# Mutational analysis of a nanobody designed against an ester cyclase

The target was an ester cyclase from Actinomycetes.

Target sequence, possibly a single domain of the protein: MKQPNGVAQIGEFRRAVPDYDVVHEDFVVGEDRVAVRNTVSGTHQGAFLGFEPTGRRITMRTLDIHQVRDGRIVATWHLEDYGGLLAQLSAPAGAAVPGAWA

Starting nanobody sequence, numbered sequentially along the chain: QVQLQESGGGLVQAGSSLRLACAATGSTSNIAFMGWYRQAPGKQRGMVAIINTVGTAKYADSVKGRFTISRDNAKNTVYLQMNSLKPEDTATYYCHALKFDYDGSDLRLDAYWGQGTQVTVSS

A model of the two together, with the target as the first chain:
């Protein structure tokens, strides 16, 4: 039986933000790996990380480094900007939304 | 599982324009990047232009200001408008697509290439 790696967290996010979309902003290719800079966006429609649904548009910045073998991803180092996301969910309604790329 | 078909290459005089097109067919969902690479005889294949799903583009320095990449997501087609062509632009131009498939913990990265279309720029 394979051990889950991050499926529970991803599934929880997808349930809370069912209209999520990923924009792959940029990539850098190395010999055996690719780095990707992404923006995830959607509407906060379900409970997530202790917040009840807010109905707000949210964004989350992510970075991935994928190790590739024979055209397939065999490992991923993944970073999510939960700090920016939590700041958005904690902000007063109508406040500016943090988390844009520089 | 993705097929890329290039069109629009040819022989032109320096200073002319050409427009390349590349249509993707098959399993075209989750194509994150489409673009163009080129290879002249005796040289390595190099990036020309790449575009993401929302129109953000990246160009090789040698073509900035002369070439414009665009993408029609409804037609799964990428275009390269090549203006002010120079003999140095002579190469085989290859369409490229990079597809990311997310399936929970099973991420797949697939790279696809077209057959190539010849662009020849005479002085």
């Amino acid at each position: 039986m394979k051990q889950p790696n991050g499926v529970a967290q991803i599934g929880e996010f997808r349930r809370a933000v069912p209209d999520y979309d990923v924009v792959h902003e940029d990539f850098v290719v190395g010999e055996d790996r690719v780095a990707v800079r992404n923006t995830v966006s959607g509407t906060h429609q379900g409970a997530f990380l202790g917040f009840e649904p807010t109905g707000r548009r949210i964004t989350m910045r992510t970075l991935d480094i994928h190790q590739v073998r024979d055209g397939r991803i065999v490992a991923t180092w993944h970073l999510e900007d939960y700090g920016g996301l939590l700041a958005q969910l904690s902000a007063p309604a109508g406040a500016a939304v943090p988390g844009a790329w520089a | 599982q993705v097929q890329l078909q290039e069109s629009g290459g040819g022989l032109v005089q320096a200073g002319s324009s050409l427009r390349l097109a590349c249509a993707a067919t098959g399993s075209t969902s989750n194509i994150a990047f489409m673009g163009w690479y080129r290879q002249a005889p005796g040289k390595q294949r190099g990036m020309v232009a790449i575009i993401n799903t929302v129109g953000t583009a990246k160009y090789a320095d040698s073509v900035k200001g002369r070439f414009t990449i665009s993408r029609d997501n409804a037609k799964n087609t990428v275009y390269l408008q090549m203006n002010s062509l120079k003999p140095e632009d002579t190469a085989t131009y290859y369409c490229h697509a990079l597809k990311f498939d997310y399936d929970g913990s099973d991420l797949r990265l697939d790279a696809y290439w077209g057959q190539g279309t010849q662009v020849t720029v005479s002085s």

All structures and binding outcomes described here came from computational prediction, and none was measured.

## Trial 1: valine 54 to glutamate and tyrosine 102 to phenylalanine

Mutating nanobody valine 54 to glutamate in CDR2 and tyrosine 102 to phenylalanine in CDR3 was predicted to diminish binding. The pair added a negative charge to one loop and removed a hydroxyl from the other. Neither the starting design nor the variant could be placed reliably on the target, so contacts offered no explanation. The starting design remained the parent sequence.

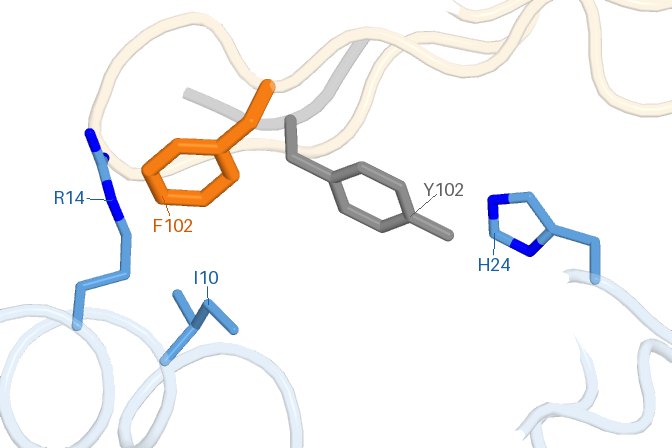
Nanobody tyrosine 102 to phenylalanine, with the old side chain in gray, the new one in orange, and target Ile10, Arg14 and His24 in blue. Only one of the repeated predictions is pictured each time, with dashes for its possible hydrogen bonds; the text goes by what most predictions agree on, which may be fewer bonds.

## Trial 2: phenylalanine 33 to threonine

The CDR1 mutation of phenylalanine 33 to threonine ranked lower than the parent sequence and was discarded. A large aromatic ring gave way to a small polar side chain, but the binding mode was uncertain both before and after, and no lost contact could be identified.

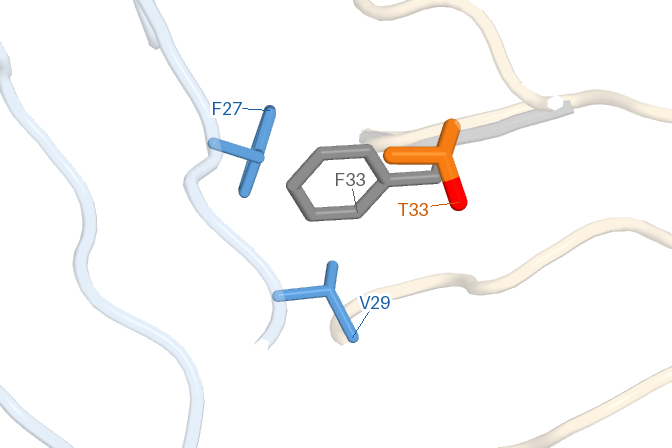
Nanobody phenylalanine 33 to threonine, with target Phe27 and Val29 and the parent superimposed on the variant's pose.

## Trial 3: asparagine 52 to histidine and aspartate 110 to asparagine

Predicted binding diminished when asparagine 52 to histidine in CDR2 was combined with aspartate 110 to asparagine in CDR3. Like the parent sequence, the variant lacked a dependable orientation on the target. The effects of the added ring and the removed charge could not be separated, and neither mutation was kept.

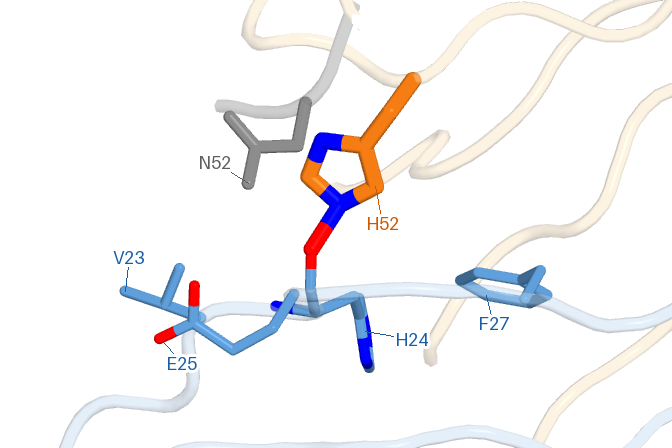
Nanobody asparagine 52 to histidine, shown with target Val23, His24, Glu25 and Phe27.

## Trial 4: phenylalanine 100 to aspartate

Changing phenylalanine 100 to aspartate in CDR3 produced a lower-ranking design. The mutation traded hydrophobic surface for a short, charged side chain. With neither complex well defined, the structural cause stayed unresolved, and the parent sequence was retained.

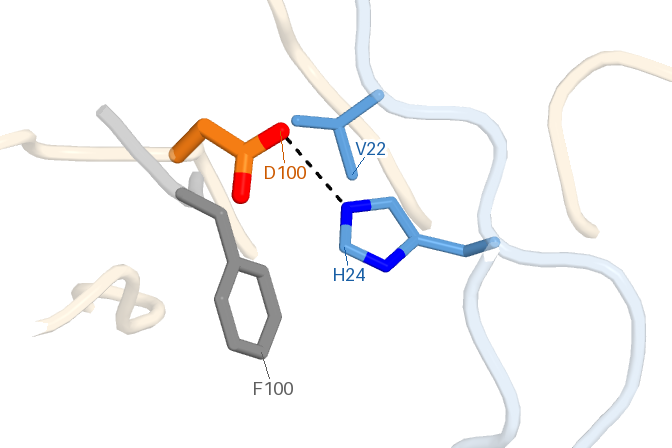
Nanobody phenylalanine 100 to aspartate, with target Val22 and His24 and the parent overlaid on the variant's pose.

## Trial 5: lysine 58 to leucine

A variant carrying lysine 58 to leucine in CDR2 ranked lower and was set aside. Replacing the flexible, positively charged side chain with a branched hydrocarbon left the nanobody's placement uncertain, so the result could not be traced to an interaction.

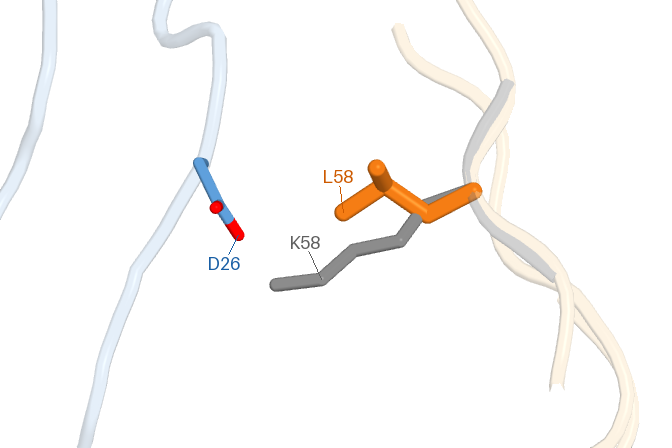
Nanobody lysine 58 to leucine, with target Asp26 and the parent superimposed on the variant's pose.

## Trial 6: arginine 108 to tryptophan

Mutation of arginine 108 to tryptophan in CDR3 was predicted to boost binding, and the variant became the parent sequence. For the first time the nanobody adopted a credible pose, in which its Trp108 lay against target Gly71 and Arg72, where a loop runs into a strand.

Glycine leaves the backbone accessible to a flat ring, and an arginine side chain can lie along an aromatic face. The broad indole plausibly suited both features, whereas the nanobody's original Arg108 may have been repelled by target Arg72.

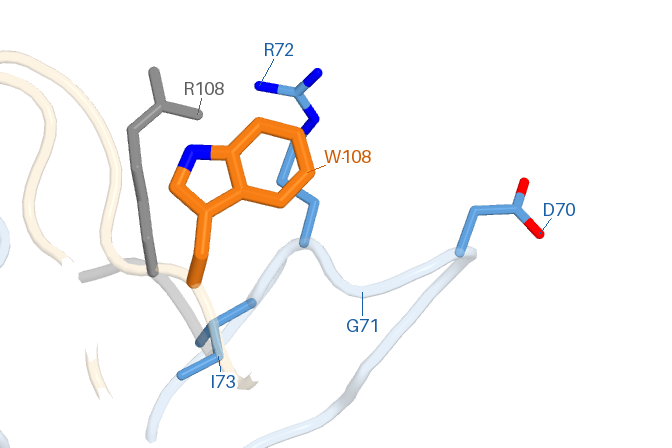
Nanobody arginine 108 to tryptophan, shown with target Asp70, Gly71, Arg72 and Ile73.

## Trial 7: tyrosine 102 to serine

The modelled interface deteriorated on changing tyrosine 102 to serine in CDR3. Nanobody Tyr102 had only grazed target Met1, yet the serine variant had no well-defined binding mode. So marginal a contact did not readily explain the result, although the ring may have helped to shape CDR3. Tyr102 was retained.

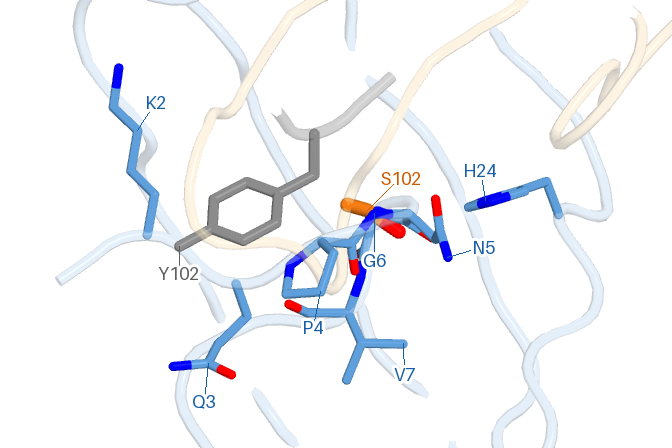
Nanobody tyrosine 102 to serine, with the variant overlaid on the parent's pose and target Lys2 through Val7 and His24 drawn.

## Trial 8: phenylalanine 33 to glutamate

The mutation of phenylalanine 33 to glutamate ranked far lower than the parent sequence and was rejected. Nanobody Phe33 had rested along the target strand formed by His24, Glu25, Asp26 and Phe27, and without it the pose became unreliable. Loss of the ring's packing was a likely cause, perhaps compounded by bringing a carboxylate close to the acidic target residues Glu25 and Asp26.

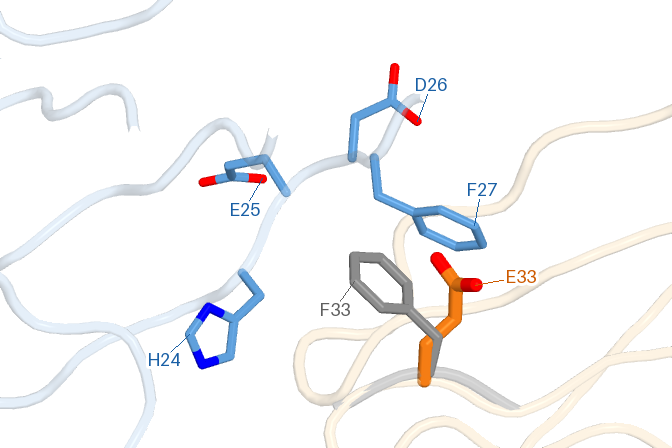
Nanobody phenylalanine 33 to glutamate, with the variant superimposed on the parent's pose and target His24 through Phe27 drawn.

## Trial 9: asparagine 52 to glutamine

Lengthening asparagine 52 to glutamine in CDR2 was predicted to diminish binding sharply. Nanobody Asn52 had formed a hydrogen bond to the backbone of target His24, whereas the variant could not be positioned with confidence. Glutamine carries the same amide one methylene farther out. Because a backbone partner has little freedom to adjust, the result suggested that reach mattered at this position. The parent sequence kept Asn52.

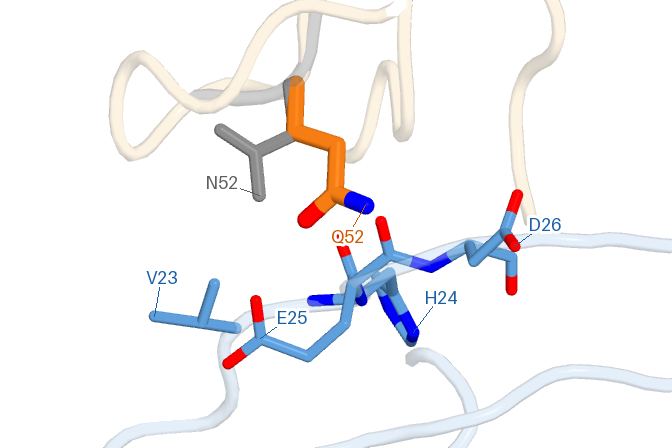
Nanobody asparagine 52 to glutamine, with the variant overlaid on the parent's pose and target Val23 through Asp26 drawn.

## Trial 10: tryptophan 108 to lysine

With the mutation of tryptophan 108 to lysine, the design ranked lower and was not carried forward. The indole's contact with target Gly71 and Arg72 gave way to an uncertain binding mode. Lysine resembles the original arginine in being flexible and cationic, so the outcome was consistent with such side chains being poorly suited to a site beside target Arg72.

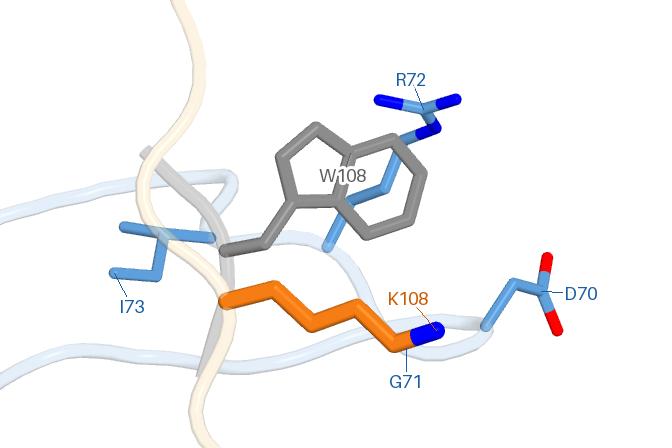
Nanobody tryptophan 108 to lysine, shown with target Asp70 through Ile73.

## Trial 11: tryptophan 108 to phenylalanine

Changing tryptophan 108 to phenylalanine diminished predicted binding. The smaller ring did not preserve the defined pose seen with the indole against target Gly71 and Arg72. Aromatic character and the absence of positive charge therefore appeared insufficient, and the larger surface of tryptophan probably mattered. Trp108 stayed in the parent sequence.

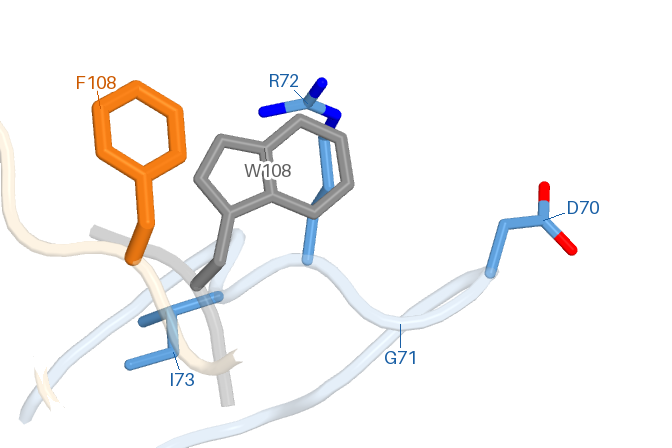
Nanobody tryptophan 108 to phenylalanine, shown with target Asp70 through Ile73.

## Trial 12: phenylalanine 100 to tyrosine

The modelled interface improved with phenylalanine 100 to tyrosine, which joined Trp108 in the parent sequence. Nanobody Phe100 had nestled among target His24, Val36, His66 and Ile73. Tyr100 no longer contacted target Val36, but it maintained the other packing and added a hydrogen bond to target His66.

This patch mixes aliphatic side chains with histidines, which can donate or accept hydrogen bonds. Tyrosine probably suited it by keeping the ring while supplying a polar tip.

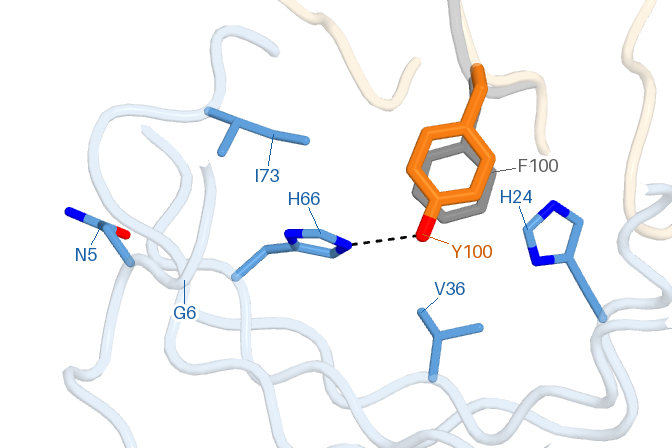
Nanobody phenylalanine 100 to tyrosine, shown with target Asn5, Gly6, His24, Val36, His66 and Ile73.

## Trial 13: phenylalanine 33 to serine

Mutating phenylalanine 33 to serine caused the modelled interface to deteriorate severely, and the variant was dropped. Once the ring covering target His24 through Phe27 was removed, no reliable pose remained. Serine is uncharged, so repulsion was not needed for a large loss at this position. Together with the threonine and glutamate variants, this pointed to a need for the bulk and packing surface of nanobody Phe33.

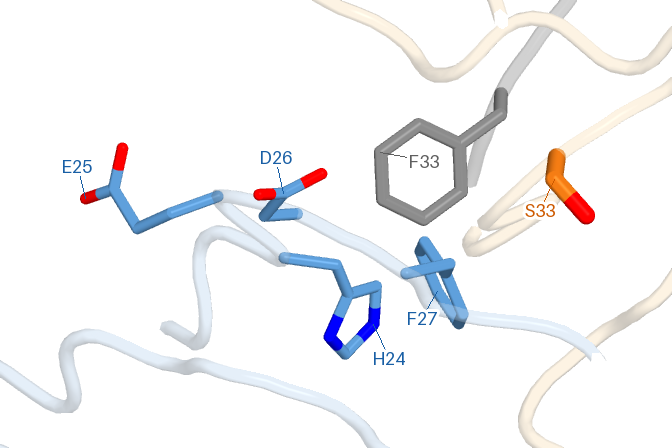
Nanobody phenylalanine 33 to serine, shown with target His24, Glu25, Asp26 and Phe27.

## Trial 14: aspartate 106 to glycine and aspartate 110 to tyrosine

The paired CDR3 mutations aspartate 106 to glycine and aspartate 110 to tyrosine ranked lower than the parent sequence. Nanobody Asp106 had leaned against target Arg72, while Gly106 made no persistent contact with the target. At nanobody position 110, tyrosine turned a glancing contact with target Gly71 into fuller packing.

That gain may have been outweighed by the loss of an acidic neighbour for target Arg72, or by the flexibility that glycine adds to a loop. Neither mutation was tested alone, so the cause remained open, and both were discarded.

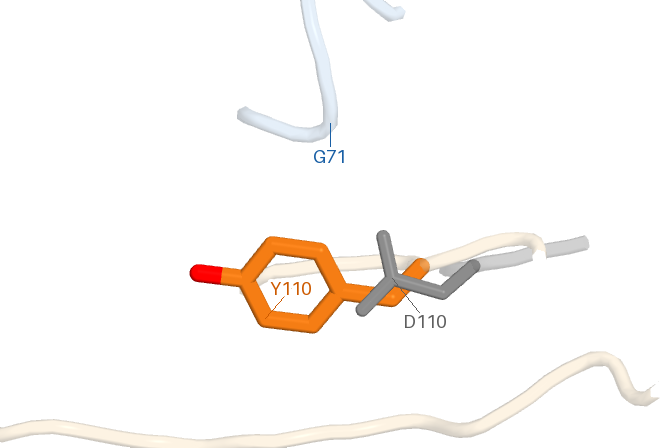
Nanobody aspartate 110 to tyrosine, shown with target Gly71.

## Trial 15: tyrosine 100 to aspartate

Predicted binding was greatly diminished by tyrosine 100 to aspartate. Nanobody Tyr100 had contacted target His24, His66 and Ile73 and hydrogen-bonded to His66, but the variant had no dependable placement. Aspartate was probably too short to fill the same space, and its charge would be costly to bury beside target Ile73. It had now ranked below both aromatic residues at this position, and Tyr100 was retained.

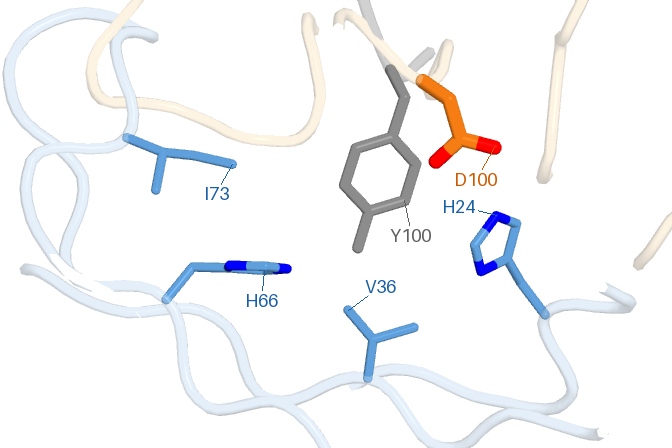
Nanobody tyrosine 100 to aspartate, with the variant superimposed on the parent's pose and target His24, Val36, His66 and Ile73 drawn.

## Trial 16: isoleucine 50 to methionine and leucine 109 to phenylalanine

Combining isoleucine 50 to methionine in CDR2 with leucine 109 to phenylalanine in CDR3 gave a design that ranked higher, and both mutations were kept. Nanobody Met50 sat against target Phe27, as isoleucine had. Nanobody Phe109 preserved leucine's contacts with target Val34 and Ile73 and its main-chain hydrogen bond to the backbone of target Gly71, while also reaching target Val36. Elsewhere, nanobody Lys58 gained packing against target Phe27.

The larger ring may have covered the hydrophobic strand surface more fully, and the flexible methionine may have allowed a closer fit around target Phe27. Because the mutations were made together, neither could be credited individually.

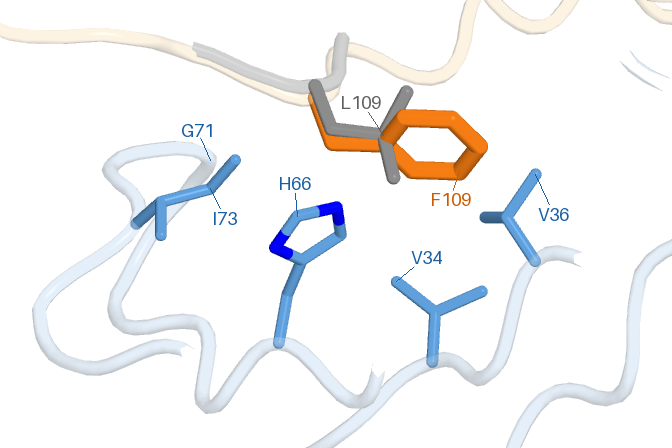
Nanobody leucine 109 to phenylalanine, shown with target Val34, Val36, His66, Gly71 and Ile73.

## The final design

The design from trial 16 was the best overall and ranked far higher than the starting nanobody. It carried isoleucine 50 to methionine, phenylalanine 100 to tyrosine, arginine 108 to tryptophan and leucine 109 to phenylalanine. Its interface was predicted with moderate confidence.

Final nanobody sequence: QVQLQESGGGLVQAGSSLRLACAATGSTSNIAFMGWYRQAPGKQRGMVAMINTVGTAKYADSVKGRFTISRDNAKNTVYLQMNSLKPEDTATYYCHALKYDYDGSDLWFDAYWGQGTQVTVSS

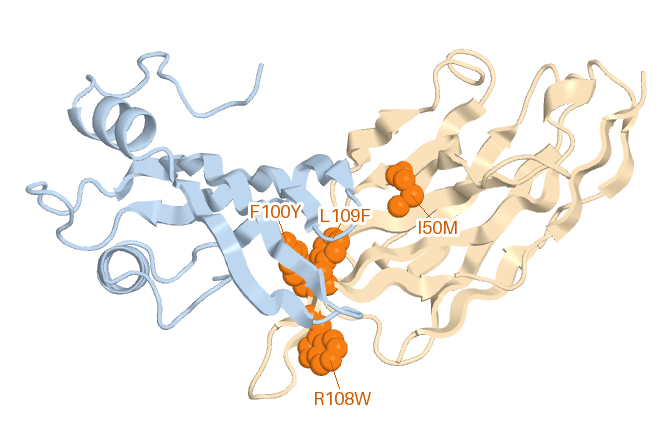
The final complex, with the target in pale blue, the nanobody in pale orange, and side chains that differ from the starting design as orange spheres.

## What the predictions favored against this target

The predictions favored aromatic and hydrophobic side chains laid across the target's strands, supported by hydrogen bonds to its backbone. Along target Val23 through Phe27, the preferred nanobody residues were a large ring at position 33 and the short amide of Asn52. Nanobody Met50, Lys58 and Leu98 gathered around target Phe27, with Lys58 also forming a hydrogen bond to that residue's backbone and a salt bridge to target Asp26. Nanobody Ala32 and Val54 added contacts with target His24 and Val23, respectively.

In CDR3, the models preferred tyrosine at position 100, combining packing with a hydrogen bond to target His66, and tryptophan at position 108, over target Gly71 and Arg72. A large hydrophobic residue at position 109 covered target Val34, Val36 and Ile73, although phenylalanine was tested only alongside Met50. The backbones of nanobody Leu107 and Phe109 paired with those of target Ile73 and Gly71, and nanobody Asp106 rested against target Arg72.

The largest predicted losses came from serine or glutamate at nanobody position 33, glutamine at position 52 and aspartate in place of Tyr100. The predictions also disfavored a cationic residue or a smaller ring at position 108, and serine at position 102 despite the tyrosine's minimal contact. Chemical similarity alone was a poor guide: once a pose was established, the favored variants kept most of the existing packing and extended it with a hydrogen bond or more hydrophobic surface.